Client: What surface does this nanobody cover on the T9SS type A sorting domain-containing protein from Empedobacter?
The target sequence: MCTFLITLPDSDLGVSEISKVDFEVYPNPTTDIINIKTKGKLSSSTLYNLNGEVVLKSTDSKINVKNLFKGIYVLRTLIDGKESTKKIIKN
The starting nanobody: EVQLVESGGGLVQAGGSLRLSCAASGSIFGDYDMGWYRQAPGKQRVVVASIYDSGDTFYSNSVKGRFTISRDNAKNTVYLQMNSLKPEDTAVYYCWLLDAELRLYWGQGTQVTVSS

Consultant: It covers a hydrophobic patch around target Leu50 and Ile72, bordered by a loop carrying Asn51 and Glu53 and a strand running through Thr85, Lys86 and Lys87. Numbering is sequential along each chain, with no antibody scheme. Every structure and binding effect here is computed rather than measured.

Client: Each mutant changes the binder and is compared with the parent, the best design so far. What does p.Leu104Asn + p.Tyr105Trp do?

Consultant: In CDR3, Leu104 rests on target Phe4 and Leu50, while Tyr105 grazes target Cys2 and Leu5. Predicted affinity is lower, and no reliable pose emerges. Polar asparagine may suit that greasy surface poorly, though the tryptophan could also contribute.

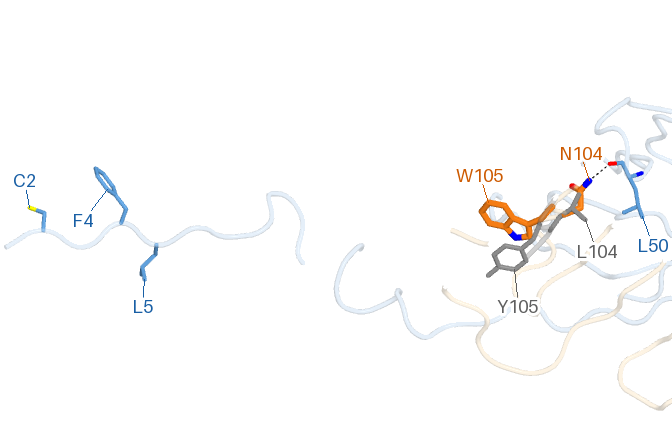
The p.Leu104Asn + p.Tyr105Trp site near target Cys2, Phe4, Leu5 and Leu50, with old side chains gray, new ones orange and target residues blue. The close-ups each come from a single predicted structure, whose polar contacts are dashed; the description keeps to bonds found in a majority of the models.

Client: And p.Asp33Arg + p.Phe58Trp?

Consultant: Asp33 in CDR1 lies against target Ile72 and forms a salt bridge with target Lys87; Phe58 in CDR2 has no stable contact. The pair is predicted to weaken binding greatly, leaving the pose uncertain. Arginine facing lysine would plausibly turn attraction into repulsion.

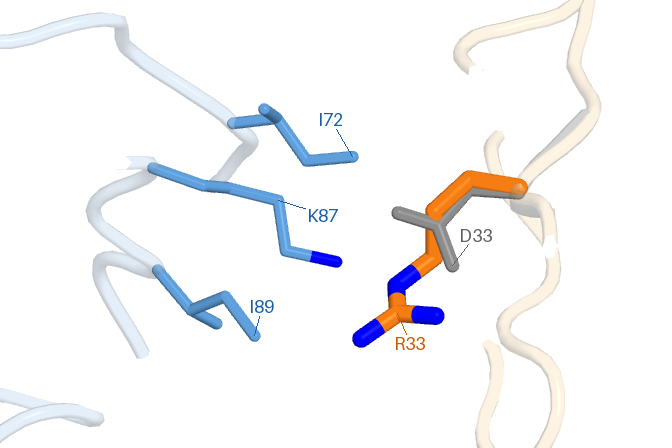
The p.Asp33Arg change, overlaid on the parent's pose, with target Ile72, Lys87 and Ile89.

Client: What about p.Leu102Ala?

Consultant: Leu102 in CDR3 presses against target Thr85 and Lys86. The mutant is far superior by the score and becomes the parent. The pose shifts, and Ala102 and Leu98 meet target Val74. Backbone hydrogen bonds now link binder Asp99 to target Lys87 and binder Glu101 to target Thr85. The smaller side chain probably lets the loop settle against that strand.

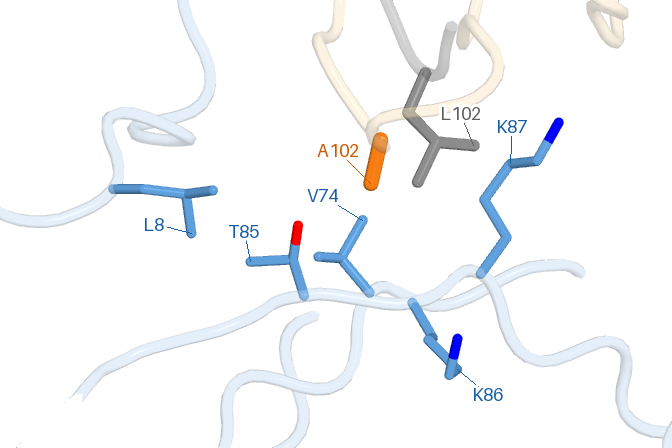
The p.Leu102Ala site with target Val74, Thr85, Lys86 and Lys87.

Client: How does p.Tyr52Trp + p.Arg103His fare?

Consultant: Tyr52 in CDR2 covers target Ile72 and Ile89, whereas Arg103 has no lasting contact in this parent. Predicted affinity is much lower, with no dependable placement. Tryptophan may fit those isoleucines badly, but the changes cannot be separated.

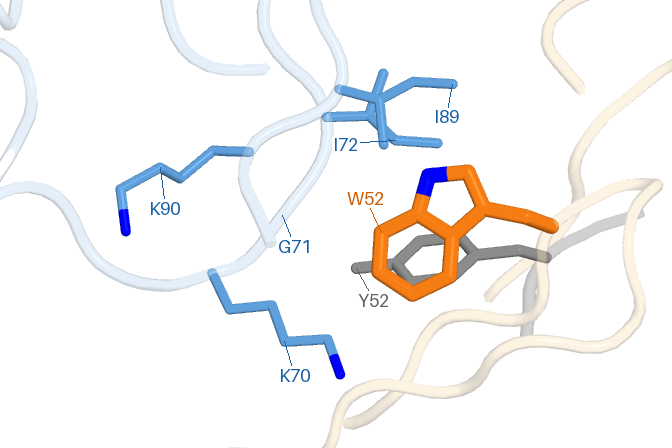
The p.Tyr52Trp site with target Gly71, Ile72 and Ile89.

Client: What happens with p.Tyr105Phe?

Consultant: Tyr105 now makes no regular contact with the target. The mutant is about level by the score, so the parent stays. Phe105 is equally unengaged, and binder Leu104 loses touch with target Ile6. The hydroxyl appears dispensable.

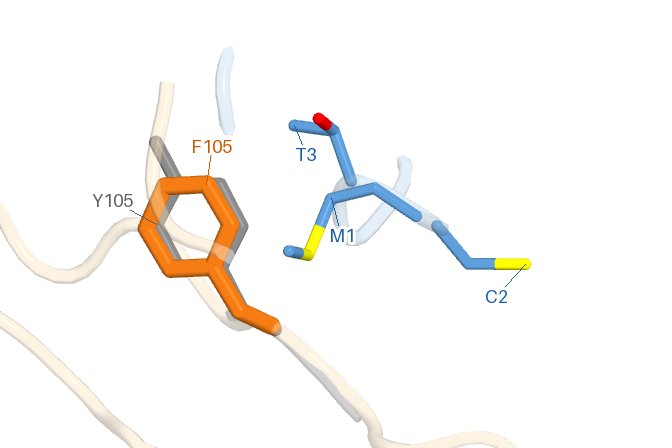
The p.Tyr105Phe site with target Met1, Cys2 and Thr3.

Client: And p.Ala100Ser + p.Ala102Leu?

Consultant: Ala100 brushes target Lys87, and Ala102 sits on target Val74. This mutant is far inferior by the score. Ser100 holds no contact, and Leu102 returns to target Thr85 and Lys86. Binder Leu98 leaves target Val74, and the backbone bonds from Asp99 and Glu101 disappear. That reverses the alanine's gains, so leucine's bulk is the likely cause.

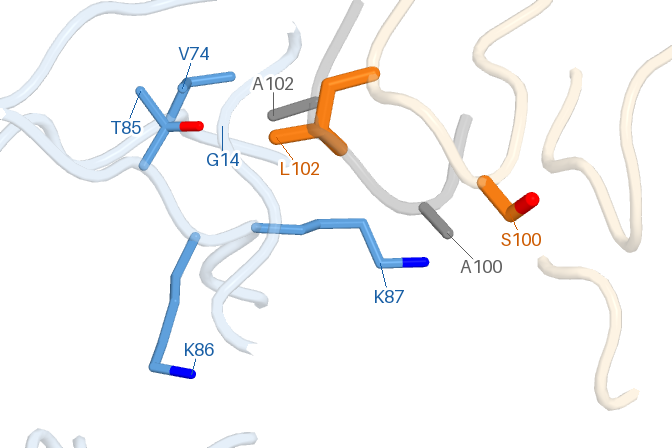
The p.Ala100Ser + p.Ala102Leu sites with target Val74, Thr85, Lys86 and Lys87.

Client: What of p.Tyr52Asp + p.Ala102Pro?

Consultant: Tyr52 lies across target Ile72 and Ile89, with Ala102 against target Val74. Predicted affinity is far lower, and the complex cannot be placed confidently. Aspartate would replace a ring with a charge on a hydrophobic surface, while proline could distort CDR3. Either might suffice.

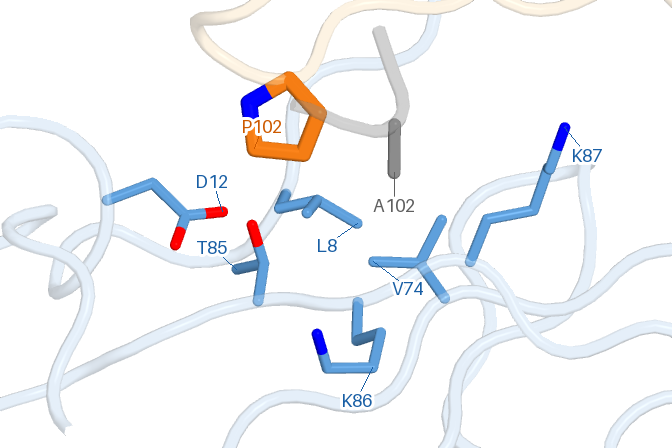
The p.Ala102Pro site with target Val74, Thr85, Lys86 and Lys87.

Client: How about p.Asp33Asn + p.Leu104Ile?

Consultant: Asp33 pairs with target Lys87 beside Ile72, and Leu104 touches target Phe4, Ile6 and Leu50. These conservative changes are predicted to weaken binding sharply, and no trustworthy pose results. Asparagine lacks the charge for a salt bridge, and isoleucine branches closer to the backbone, so both could matter.

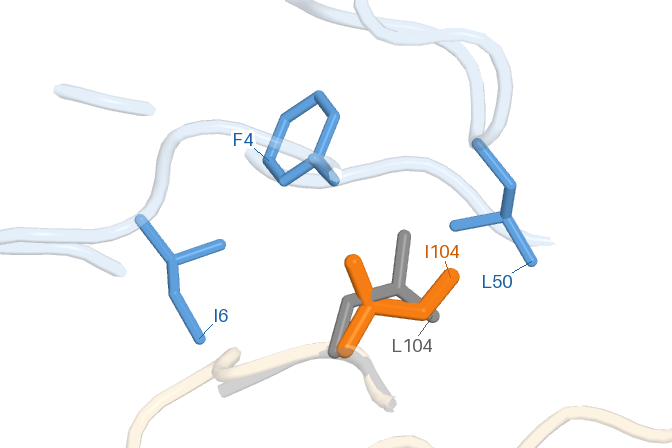
The p.Leu104Ile change, overlaid on the parent's pose, with target Phe4, Ile6 and Leu50.

Client: And p.Phe58Gln + p.Ala100Trp?

Consultant: In this parent Phe58 leans on target Lys70, and Ala100 only skims target Lys87. By the score the mutant is far inferior, and its pose is unresolved. Tryptophan might crowd CDR3 where it approaches the strand, but glutamine's share is unknown.

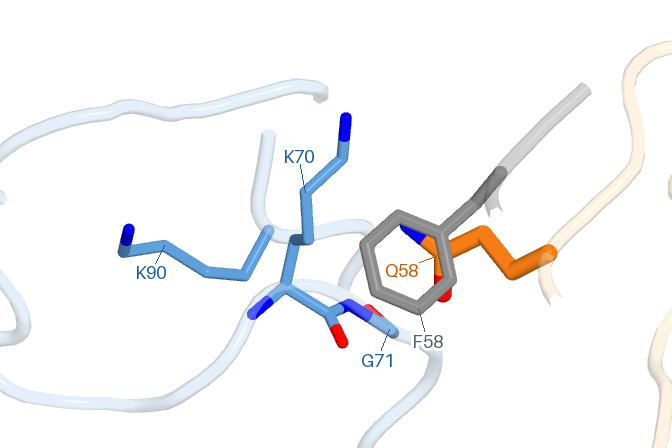
The p.Phe58Gln site with target Lys70, Gly71 and Lys90.

Client: What does p.Asp99Leu + p.Ala102Leu give?

Consultant: Asp99 makes a backbone hydrogen bond to target Lys87, and Ala102 contacts target Val74. Predicted affinity is much lower. The pose moves, Leu99 disengages, and Leu102 lies on target Thr85, Lys86 and Lys87. Binder Glu101 loses its bond to target Thr85, and Leu98 comes off target Val74. Leucine at 102 again seems to obstruct the loop's fit, obscuring any effect of position 99.

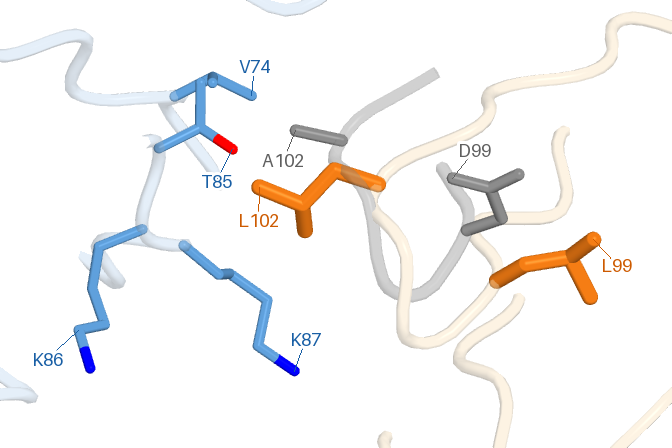
The p.Asp99Leu + p.Ala102Leu sites with target Val74, Thr85, Lys86 and Lys87.

Client: What about p.Phe58Asp + p.Ala102Gln?

Consultant: Phe58 rests on target Lys70 and Ala102 on target Val74. The combination is predicted to weaken binding. In a shifted pose, Asp58 forms a salt bridge with target Lys70, while Gln102 touches target Val74, Thr85 and Lys86 and hydrogen-bonds to that threonine. Binder Asp33 also gains packing on target Lys87, and Tyr105 on target Cys2. However, the backbone bonds from Asp99 and Glu101 are gone, and the new contacts apparently do not compensate.

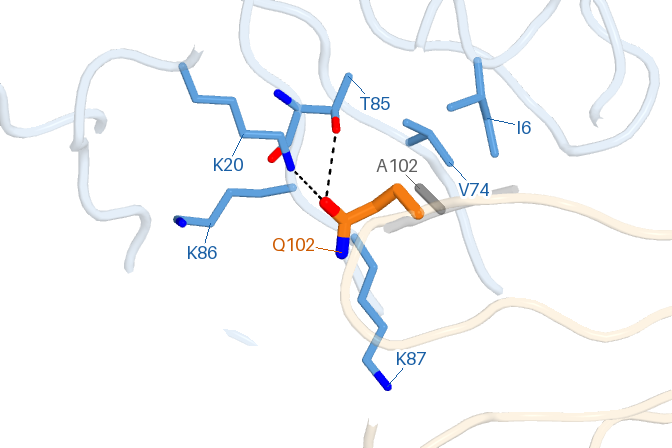
The p.Ala102Gln site with target Val74, Thr85, Lys86 and Lys87.

Client: And p.Ser50Asp + p.Tyr105Phe?

Consultant: Neither Ser50 in CDR2 nor Tyr105 has a consistent target contact. Predicted affinity is higher, and both changes enter the parent. Asp50 just reaches target Gly71 and Ile72, Phe105 stays unengaged, and binder Leu104 loses target Ile6. Since p.Tyr105Phe alone is neutral, the aspartate probably supplies the gain. Its faint contacts do not explain why, though negative charge may suit this lysine-bearing face.

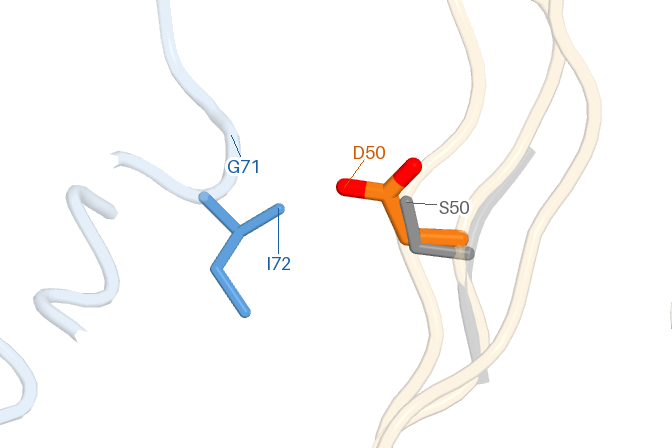
The p.Ser50Asp site with target Gly71 and Ile72.

Client: How does p.Phe58Tyr do?

Consultant: Phe58 still sits against target Lys70. The mutant is inferior by the score. Tyr58 keeps that contact, but the pose shifts and binder Ala102 loses a contact it has in this parent, with target Lys86. The added hydroxyl may nudge the whole binder out of position.

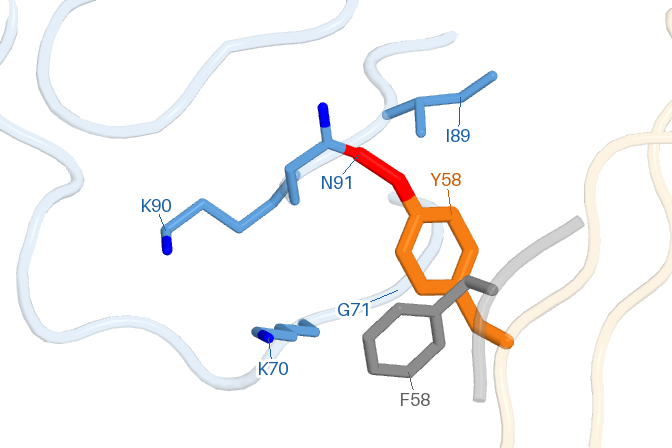
The p.Phe58Tyr site with target Lys70, Gly71 and Ile89.

Client: What happens with p.Asp33Pro?

Consultant: Asp33 nestles against target Ile72 and Lys87, making its salt bridge to the lysine. This change alone is predicted to weaken binding severely, with no convincing pose. That isolates position 33 as important, although proline could be disturbing the backbone as well as removing the charge.

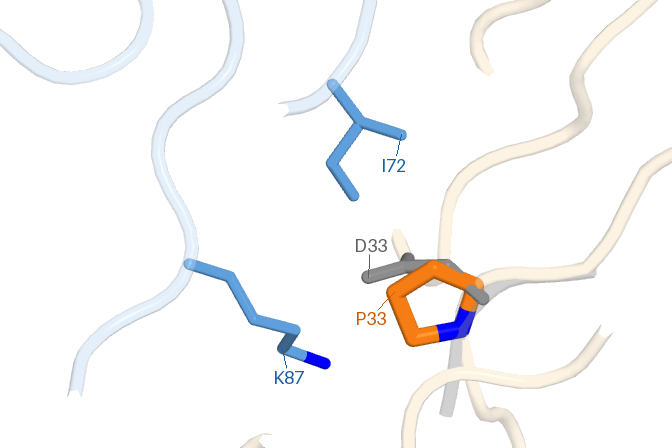
The p.Asp33Pro change, overlaid on the parent's pose, with target Ile72 and Lys87.

Client: And p.Asp33Phe + p.Tyr52His?

Consultant: Both residues touch target Ile72, with Asp33 also pairing with target Lys87 and Tyr52 reaching target Ile89. Predicted affinity is far lower, and the binder's placement is unclear. Phenylalanine cannot form the salt bridge, and the smaller, more polar histidine probably covers the isoleucines less well.

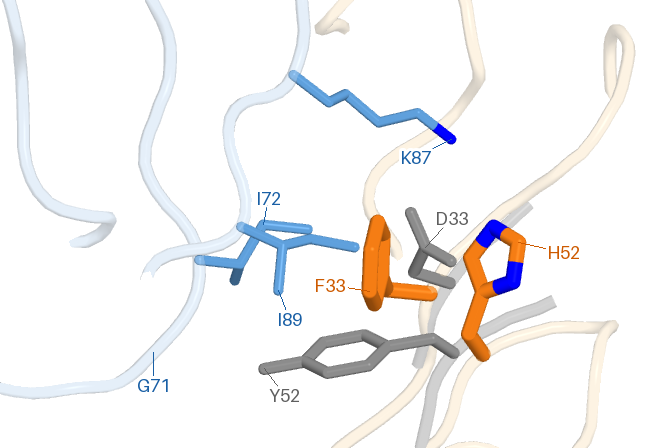
The p.Asp33Phe + p.Tyr52His changes, overlaid on the parent's pose, with target Ile72, Lys87 and Ile89.

Client: What of p.Asp33Val + p.Leu98Asp?

Consultant: Asp33 supplies the salt bridge to target Lys87, and Leu98 in CDR3 fits against target Ile72, Val74 and Lys87. The mutant is greatly inferior by the score and lacks a reliable pose. Moving the acid to 98 does not rescue the interface, perhaps because it puts a charge among hydrophobic side chains.

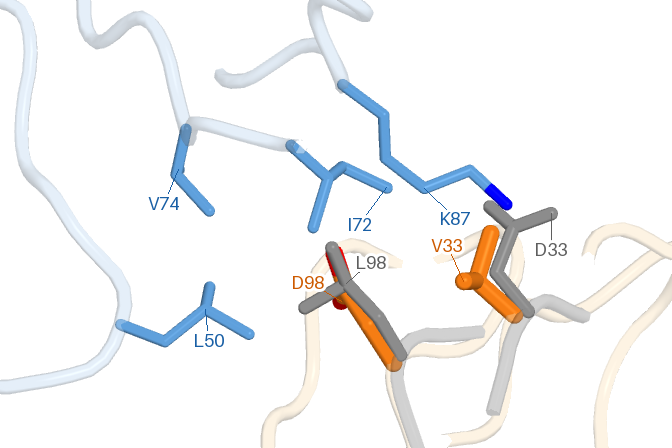
The p.Asp33Val + p.Leu98Asp changes, overlaid on the parent's pose, with target Ile72, Val74 and Lys87.

Client: How about p.Asp50Thr + p.Leu98Phe?

Consultant: Asp50 lightly touches target Gly71 and Ile72, and Leu98 meets target Ile72, Val74 and Lys87. Together the changes are predicted to weaken binding substantially, and the pose becomes doubtful. Phenylalanine may be too large for leucine's space, while threonine gives up whatever the aspartate contributes.

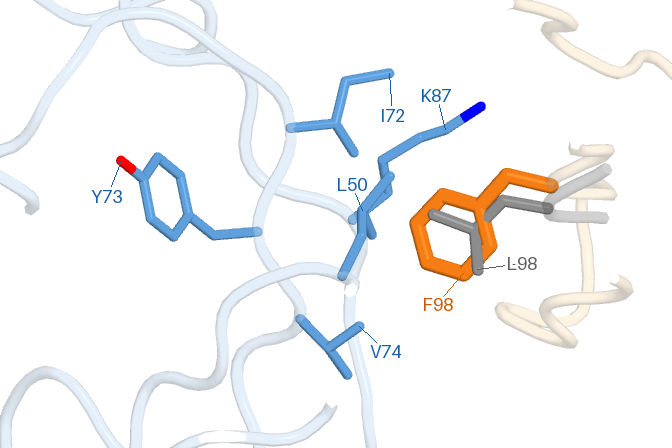
The p.Leu98Phe site with target Leu50, Ile72, Val74 and Lys87.

Client: And p.Tyr32Leu + p.Phe58Asn?

Consultant: Tyr32 in CDR1 grazes target Lys87, and Phe58 leans on target Lys70. The mutant is superior by the score, and both changes are kept. Leu32 remains marginal, while Asn58 lies against target Lys70 and hydrogen-bonds to its backbone. Binder Asp31 gains a backbone bond to target Lys87, and Leu98 reaches target Leu50. The short amide may suit that loop, or Leu32 may help CDR1 settle; neither change is isolated.

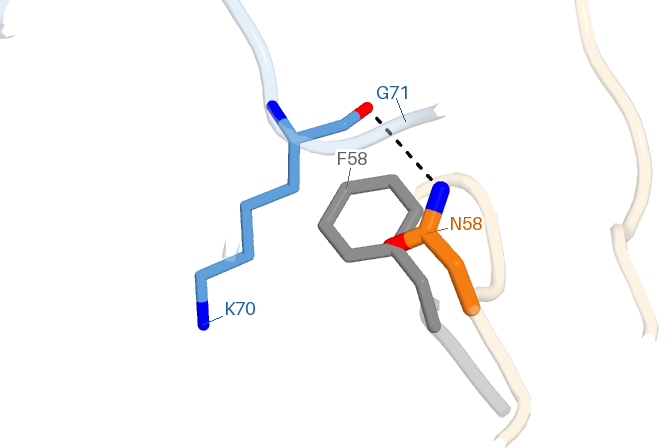
The p.Phe58Asn site with target Lys70 and Gly71.

Client: Which design is best overall?

Consultant: That one, carrying p.Tyr32Leu + p.Ser50Asp + p.Phe58Asn + p.Leu102Ala + p.Tyr105Phe. Its predicted affinity is far higher than the starting nanobody's, and its interface is modelled with confidence.
The final sequence: EVQLVESGGGLVQAGGSLRLSCAASGSIFGDLDMGWYRQAPGKQRVVVADIYDSGDTNYSNSVKGRFTISRDNAKNTVYLQMNSLKPEDTAVYYCWLLDAEARLFWGQGTQVTVSS

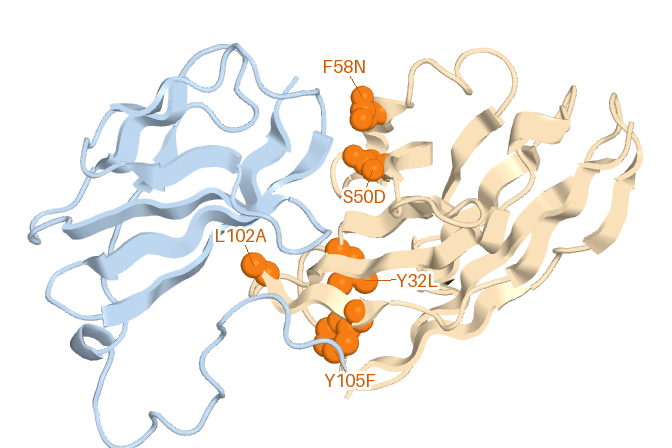
The final complex, with the target pale blue, the binder pale orange and side chains that differ from the start as orange spheres.

Client: So what does this target want from a binder?

Consultant: The predictions favor hydrophobic cover for target Leu50 and Ile72, supplied by binder Tyr37, Tyr52, Trp96, Leu98, Leu104 and Trp106. They favor an acid at binder 33 facing target Lys87, and alanine at 102, which seems to let CDR3 make backbone bonds to target Thr85 and Lys87. In the final model, Ala102 itself rests on target Thr85 and Lys86.

At the edges, binder Gln44 and Arg45 hydrogen-bond to target Glu53 and Asn51 respectively, though neither is varied. Aspartate appears helpful at binder 50, and asparagine at 58 is favored alongside Leu32. Binder 105 accepts tyrosine or phenylalanine.

The predictions argue against losing the acid at 33, enlarging 102 or putting tyrosine at 58. They also discourage replacing Tyr52, Leu98 or Leu104, even with similar residues, although that evidence comes entirely from paired changes.